# Design review: an antibody Fv against a bacterial stress responsive A/B barrel domain

The target was a bacterial stress responsive A/B barrel domain.

Target sequence: MIRHMLLVRWKPEFPEAQRQDWLDKVRALPEKIETIRSLSVGADVLDGQRSWDHGLVADFDSLDDVRAYAVHPDHLPLIAISGPNTEAMASVDFTI

Starting Fv, with each chain numbered sequentially: VH: QVQLVQSGAEVKKPGSSVKVSCKASGGSFSDTNIHWVRQAPGQGLEWMGIIFISNGFTYYNQRFKGRVTITADESTSTAYMELSSLRSEDTAVYYCARPGESPALFLTLAVWGQGTLVTVSS VL: DIVMTQTPLSLSVTPGQPASISCRSSQSLVNLFGFKLLHWYLQKPGQSPQLLIYEVSNRASGVPDRFSGSGSGTDFTLKISRVEAEDVGVYYCMQSLYVPYTFGQGTKLEIK

Backbone model:
Amino acid sequence: MIRHMLLVRWKPEFPEAQRQDWLDKVRALPEKIETIRSLSVGADVLDGQRSWDHGLVADFDSLDDVRAYAVHPDHLPLIAISGPNTEAMASVDFTI
Amino acid sequence: QVQLVQSGAEVKKPGSSVKVSCKASGGSFSDTNIHWVRQAPGQGLEWMGIIFISNGFTYYNQRFKGRVTITADESTSTAYMELSSLRSEDTAVYYCARPGESPALFLTLAVWGQGTLVTVSS
Amino acid sequence: DIVMTQTPLSLSVTPGQPASISCRSSQSLVNLFGFKLLHWYLQKPGQSPQLLIYEVSNRASGVPDRFSGSGSGTDFTLKISRVEAEDVGVYYCMQSLYVPYTFGQGTKLEIK
Repeated sequence: MIRHMLLVRWKPEFPEAQRQDWLDKVRALPEKIETIRSLSVGADVLDGQRSWDHGLVADFDSLDDVRAYAVHPDHLPLIAISGPNTEAMASVDFTI
Repeated sequence: QVQLVQSGAEVKKPGSSVKVSCKASGGSFSDTNIHWVRQAPGQGLEWMGIIFISNGFTYYNQRFKGRVTITADESTSTAYMELSSLRSEDTAVYYCARPGESPALFLTLAVWGQGTLVTVSS
Repeated sequence: DIVMTQTPLSLSVTPGQPASISCRSSQSLVNLFGFKLLHWYLQKPGQSPQLLIYEVSNRASGVPDRFSGSGSGTDFTLKISRVEAEDVGVYYCMQSLYVPYTFGQGTKLEIK
């Protein structure tokens, strides 16, 4: 099983309402993409020195399922929104 | 075999619109995305936009300032690109393209139509 | 937008000799999943573009093994070990990391 973790820092000019819309659509992805074993996404609540804006954790049965997710037609439009509007992203994918 | 066949060449006047069709055969139309790319005479390739067939999501290159509209008709396996308010610099060959069927090719433009020449002249 | 810069813009090669084309991106083309989203296309005279190399180094179906791609980060190279007459055309690199997808300016390869 593969755990995908993602941290997002939005550009300051990306509006809060559109950030929330993106989060809601990401949270709905497991209903559309059956290869997602589980998914959690949310806003940072600490606003600490090392804090990012949002975090995501998703689990998949295999690396093949991760690749299918990466290019899925319901996932790609969300990347089209996040790509131009993020200041930074970080991720790690590991076996569990 | 996946194929994309485009509509024929067009001659247009400035200020008018053009709508180019792209009929897909082979492969899954509902699971793909269709891109439009143009090439002015003697020039390079310019990406215009994309449609995801399954959910209708579109993204347009901001260079076109809302002049581009991309649509699809699943019942005929056909995508369309409409460019409005035509100018002489819109004279180009317009291509439709799509990814390959495998996940490794899904972020590529593996299949191309034959191109449609649109000439804009007074 | 991600800017793609190709060098040289024109290349004249004696048959049987090697050729090398450089592509540089304005930012890294590695996505969150480690995919390197740089591709090469060949447009032969009078034809539509065709996919040549995908994800930096993978040859598309039917592409001869004299074509090879390499690179990482922002610097990429297409090599032809022995140029043949059928290799004439314009070579483009393209990124698919983010929309809008962007192409390099093209490199015209001619036989001398």

All structures and effects reported here came from computational prediction, and none was measured.

## Trial 1: Heavy L107S and light E55Q

The sequence containing heavy L107S and light E55Q was predicted to bind the target far more loosely than the starting Fv, which remained the working design. Heavy Leu107 in CDR-H3 had rested against target Val71 and Leu76, while light Glu55 in CDR-L2 had formed a salt bridge with target Arg67. The variant could not be placed reliably on the target. Losing hydrophobic bulk, losing the negative charge, or both could have been responsible.

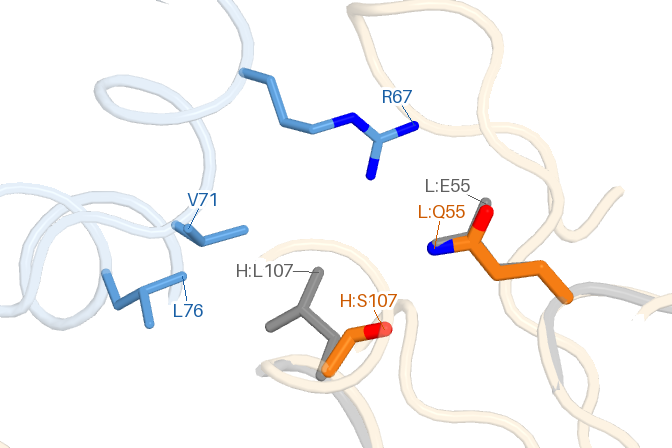
Heavy L107S and light E55Q, overlaid on the earlier pose, with old side chains in gray, new ones in orange and target Arg67, Val71 and Leu76 in blue. These views use one predicted model apiece and draw its polar contacts as dashes; the text follows the consensus of the predictions, so the two can differ.

## Trial 2: Heavy N55T

Heavy N55T left the binder's predicted potency about the same and was not kept. In CDR-H2, Asn55 had made a hydrogen bond to the backbone of target Pro73, whereas threonine only grazed target Asp74 and Pro77. Elsewhere, heavy Phe57 reached target Ile81, and light Leu32 lost its backbone hydrogen bond to target Ser91. Either these bonds contributed little or the new packing offset their loss.

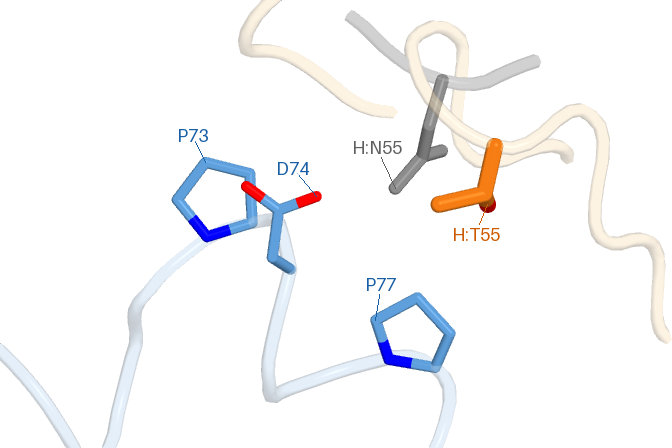
Heavy N55T beside target Pro73, Asp74 and Pro77.

## Trial 3: Heavy P103I

With heavy P103I applied, predicted binding was roughly maintained, and the working design stayed as it was. Pro103 in CDR-H3 had only brushed target Val71, while isoleucine lay against both Ala68 and Val71 on that helix. However, light Leu32 lost contact with target Leu6, as did light Phe35 with target Arg67, so the gains and losses may have cancelled.

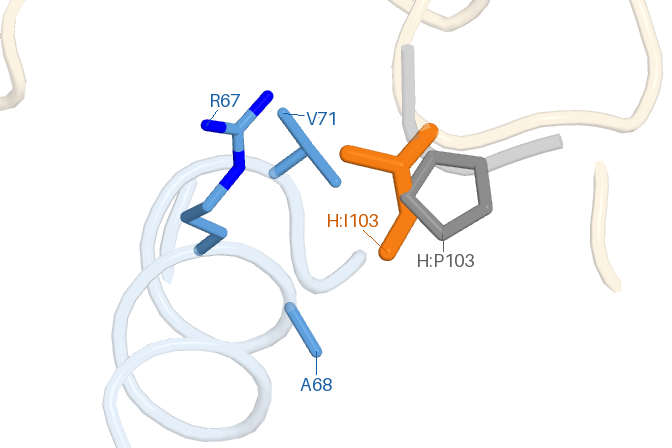
Heavy P103I beside target Arg67, Ala68 and Val71.

## Trial 4: Heavy F106K

The sequence containing heavy F106K was predicted to bind far more tightly and became the working design. Phe106 in CDR-H3 had contacted target Val71 and Leu76, and lysine kept only Val71. Meanwhile, heavy Phe57 gained contact with target Ile81, and heavy Tyr59 with target Pro84.

Lysine can lay its aliphatic stem on a hydrophobic residue while leaving its charge in water. Removing the rigid ring may also have let the heavy chain settle more favorably, although the Ile81 contact had appeared in trial 2 without a net benefit.

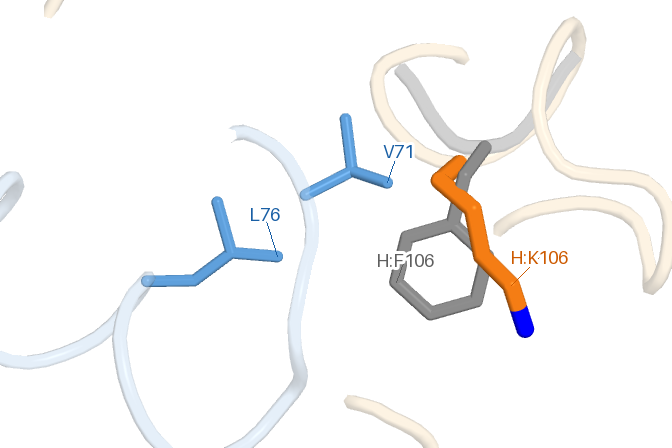
Heavy F106K beside target Val71 and Leu76.

## Trial 5: Heavy F52D and light V99K

Heavy F52D with light V99K rendered the binder far less potent in the prediction, and both were dropped. Heavy Phe52 in CDR-H2 had covered target Leu76, Pro77 and Ala80, and light Val99 in CDR-L3 had also met Ala80. No dependable binding pose emerged for the variant. Both substitutions brought a charge to a nonpolar helical face, where shedding water would probably be costly, but their separate effects were not resolved.

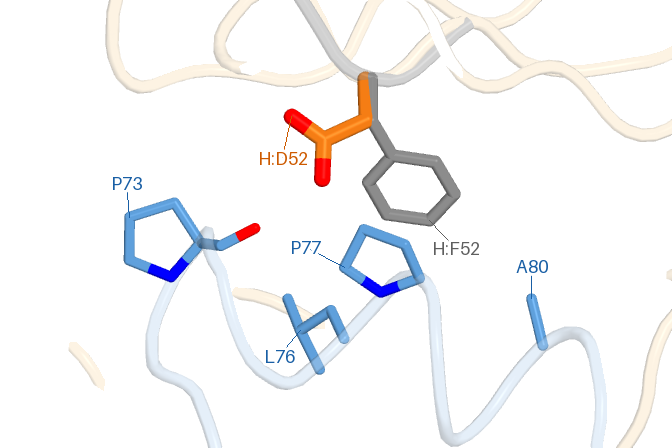
Heavy F52D, overlaid on the earlier pose, beside target Pro73, Leu76, Pro77 and Ala80.

## Trial 6: Heavy F52L

With heavy F52L applied, predicted binding was reduced, so Phe52 stayed. Leucine still contacted target Leu76 and Pro77 but exchanged Ala80 for Pro73. Its surroundings rearranged: heavy Ile50 met target Leu76, heavy Asn55 hydrogen-bonded to target Asp74, and heavy Tyr59 shifted from target Pro84 to Ala80. Heavy Phe57 lost target Ile81, and heavy Leu107 lost target Leu76. Hydrophobicity alone seemed insufficient here, perhaps because the broad ring also positioned its neighbors.

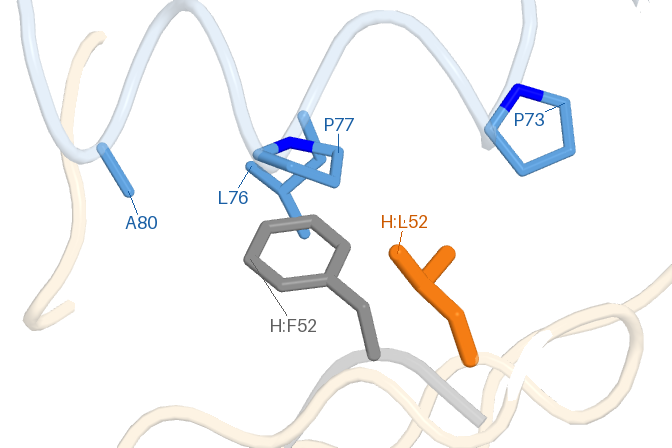
Heavy F52L beside target Pro73, Leu76, Pro77 and Ala80.

## Trial 7: Heavy F57I and light F33I

The sequence containing heavy F57I and light F33I was predicted to bind far more loosely and was set aside. Heavy Phe57 in CDR-H2 had lain against target Pro77 and Ile81. Light Phe33 in CDR-L1 had nestled among target His4, Val66, Tyr69, Ala70 and His75. The variant's pose was too uncertain to assign new contacts. Shorter, beta-branched isoleucine probably replaced one or both rings poorly.

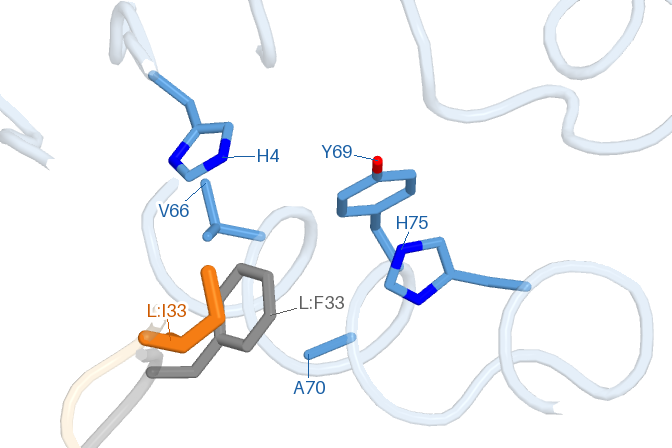
Light F33I beside target His4, Val66, Tyr69, Ala70 and His75.

## Trial 8: Light L32F and light L37G

Light L32F with light L37G lowered the binder's predicted potency, and neither CDR-L1 substitution was kept. Leu32 had spanned the target strand residues Leu6 and Met89, whereas phenylalanine reached only Met89. Light position 37 made no stable target contact before or after. Heavy Asn55 gained a hydrogen bond to target Asp74, and heavy Tyr59 lost target Pro84. The ring may have fitted the strands poorly, or glycine may have loosened the loop.

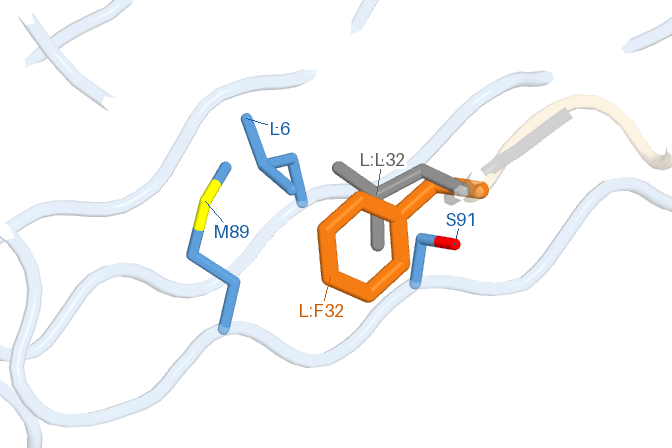
Light L32F beside target Leu6, Met89 and Ser91.

## Trial 9: Heavy N33V

With heavy N33V applied, computed binding was reduced, and the working design was unchanged. Asn33 in CDR-H1 had only skimmed target Leu76, and valine made no lasting contact. Heavy Tyr59 again lost target Pro84. The direct contacts explained little, though asparagine may have helped to support the neighboring loops.

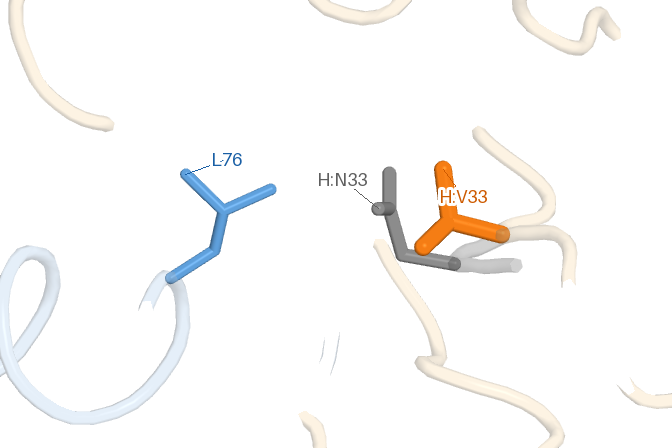
Heavy N33V beside target Leu76.

## Trial 10: Light Y98L

The sequence containing light Y98L was predicted to bind more tightly and became the working design, carrying heavy F106K with it. Tyrosine and leucine at this CDR-L3 position both sat against target Gly83, so the contacts did not explain the gain. Glycine leaves the helix backbone exposed, and a smaller aliphatic side chain may simply have fitted there more easily.

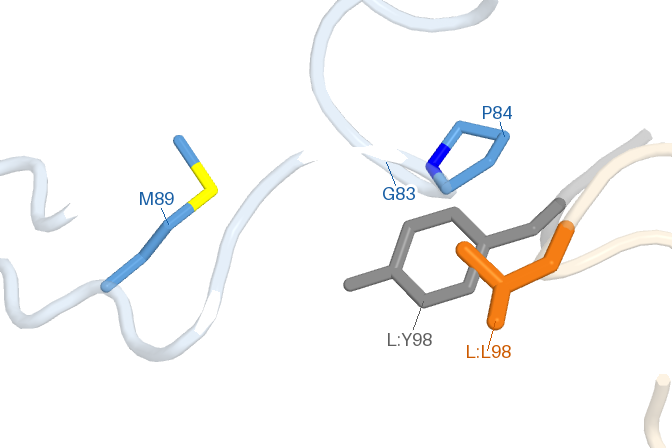
Light Y98L beside target Gly83, Pro84 and Met89.

## Trial 11: Heavy P103I and light L32I

Heavy P103I with light L32I rendered the binder more potent in the prediction, and both joined the working design. Heavy Pro103 had scarcely reached target Val71, whereas isoleucine lay along target Arg67, Ala68 and Val71. Light Leu32 had by then contacted only target Met89, and isoleucine added target Leu6.

Fuller nonpolar packing on the helix and strands plausibly accounted for the gain. Heavy P103I had been neutral in trial 3, but in a different background, so neither substitution could be credited alone.

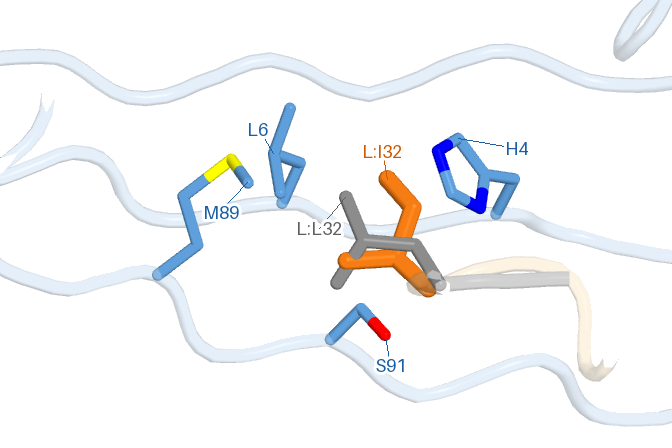
Light L32I beside target His4, Leu6, Met89 and Ser91.

## Trial 12: Heavy F57M and heavy I103M

With heavy F57M and heavy I103M applied, predicted binding was about the same, and the pair was not adopted. Heavy Met57 preserved the ring's contacts with target Pro77 and Ile81. Heavy Met103 kept target Arg67 and Ala68 but lost Val71, while heavy Asn55 gained contact with target Pro77. Both positions appeared to tolerate a flexible hydrophobic side chain, although opposing effects could not be excluded.

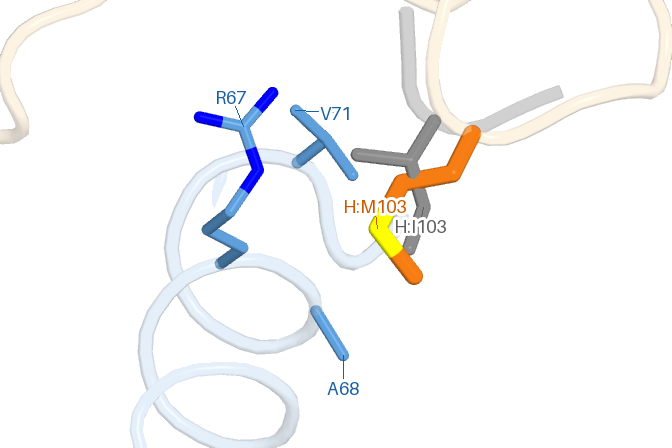
Heavy I103M beside target Arg67, Ala68 and Val71.

## Trial 13: Light F35E

The sequence containing light F35E was predicted to bind more loosely and was not carried forward. Phe35 in CDR-L1 had covered target Arg67, Ala70 and Val71. Glutamate only grazed the latter two and formed no salt bridge with the arginine. Heavy Ile103 also lost target Arg67. A new backbone hydrogen bond from light Ile32 to target Ser91 apparently could not make up for the lost packing.

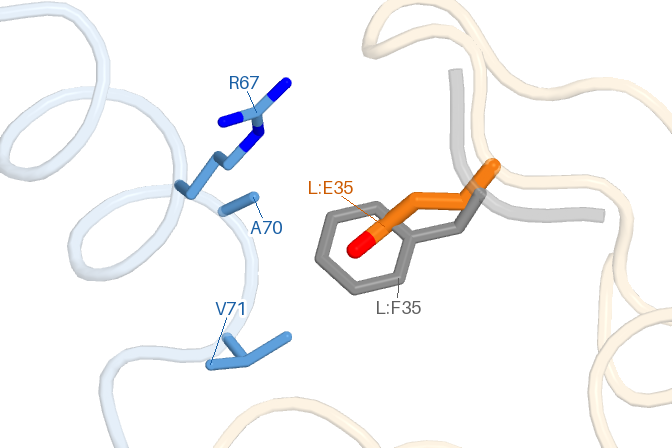
Light F35E beside target Arg67, Ala70 and Val71.

## Trial 14: Light F35D

Light F35D made the binder less potent in the prediction, so Phe35 was retained. Aspartate held none of the ring's contacts with target Arg67, Ala70 and Val71, and heavy Ile103 again lost Arg67. Together, the two acidic variants suggested that this patch favored nonpolar coverage over a negative charge, despite the arginine.

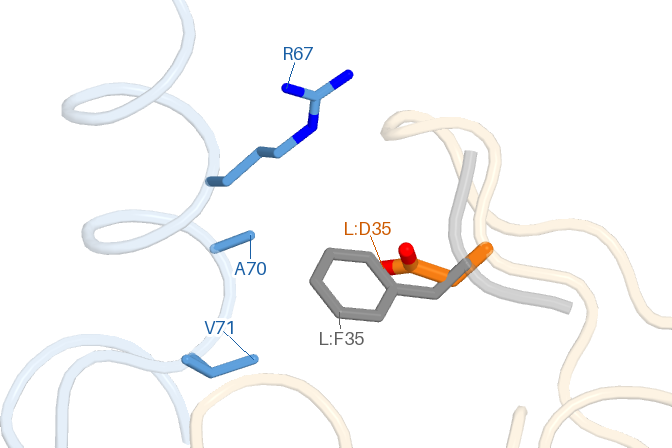
Light F35D beside target Arg67, Ala70 and Val71.

## Trial 15: Light F33V

With light F33V applied, predicted binding was reduced, and the substitution was dropped. Valine reached only target Ala70, giving up the ring's contacts with target His4, Val66, Tyr69 and His75. Light Phe35 also lost target Ala70, and heavy Ile103 lost target Arg67. Valine was probably too small to fill this pocket, a reading consistent with trial 7.

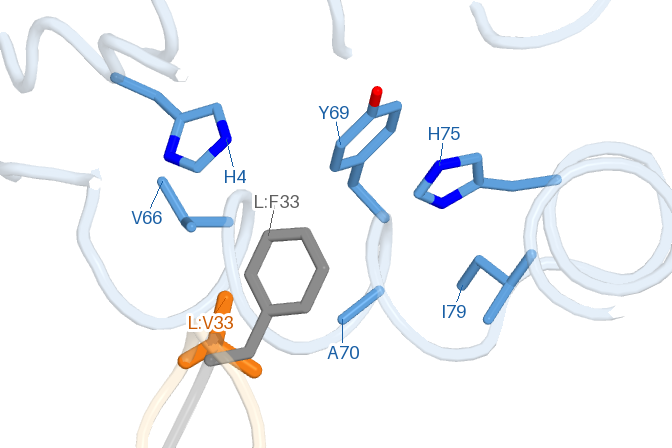
Light F33V beside target His4, Val66, Tyr69, Ala70, His75 and Ile79.

## The final design and what the target favored

The best design combined heavy P103I and F106K with light L32I and Y98L. It was predicted to bind far more tightly than the starting Fv, with a confidently modelled interface.

Final sequence: VH: QVQLVQSGAEVKKPGSSVKVSCKASGGSFSDTNIHWVRQAPGQGLEWMGIIFISNGFTYYNQRFKGRVTITADESTSTAYMELSSLRSEDTAVYYCARPGESIALKLTLAVWGQGTLVTVSS VL: DIVMTQTPLSLSVTPGQPASISCRSSQSLVNIFGFKLLHWYLQKPGQSPQLLIYEVSNRASGVPDRFSGSGSGTDFTLKISRVEAEDVGVYYCMQSLLVPYTFGQGTKLEIK

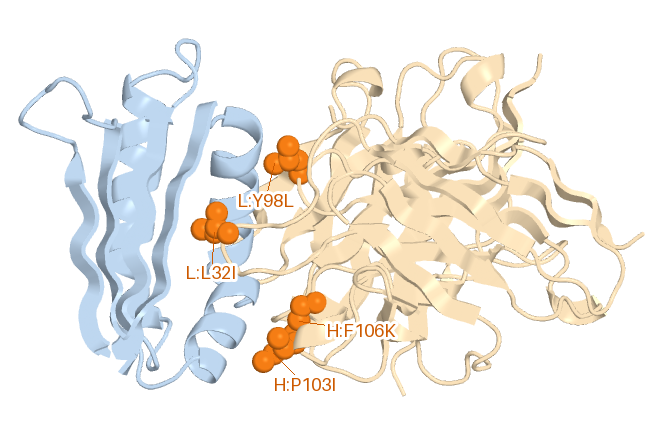
The final complex, with the target in pale blue, the binder in pale orange and side chains that differ from the start as orange spheres.

The predictions favored broad nonpolar coverage of the target's helices. Phenylalanine was preferred over every replacement tried at light 33, in the pocket around target Tyr69; at light 35, over target Arg67, Ala70 and Val71; and at heavy 52, over target Leu76, Pro77 and Ala80. Elsewhere, aromatic rings fared less well than lysine at heavy 106, beside target Val71, and leucine at light 98, against target Gly83.

With less certainty, the paired substitutions supported isoleucine at light 32 on the target strands, phenylalanine or methionine at heavy 57, and isoleucine or methionine at heavy 103. They also supported keeping heavy Leu107, light Val99 and light Glu55. The predictions argued against shrinking the rings at light 33 and heavy 52, placing acids at light 35, putting valine in place of heavy Asn33, and facing the target's Leu76 to Ala80 patch with charges at heavy 52 and light 99.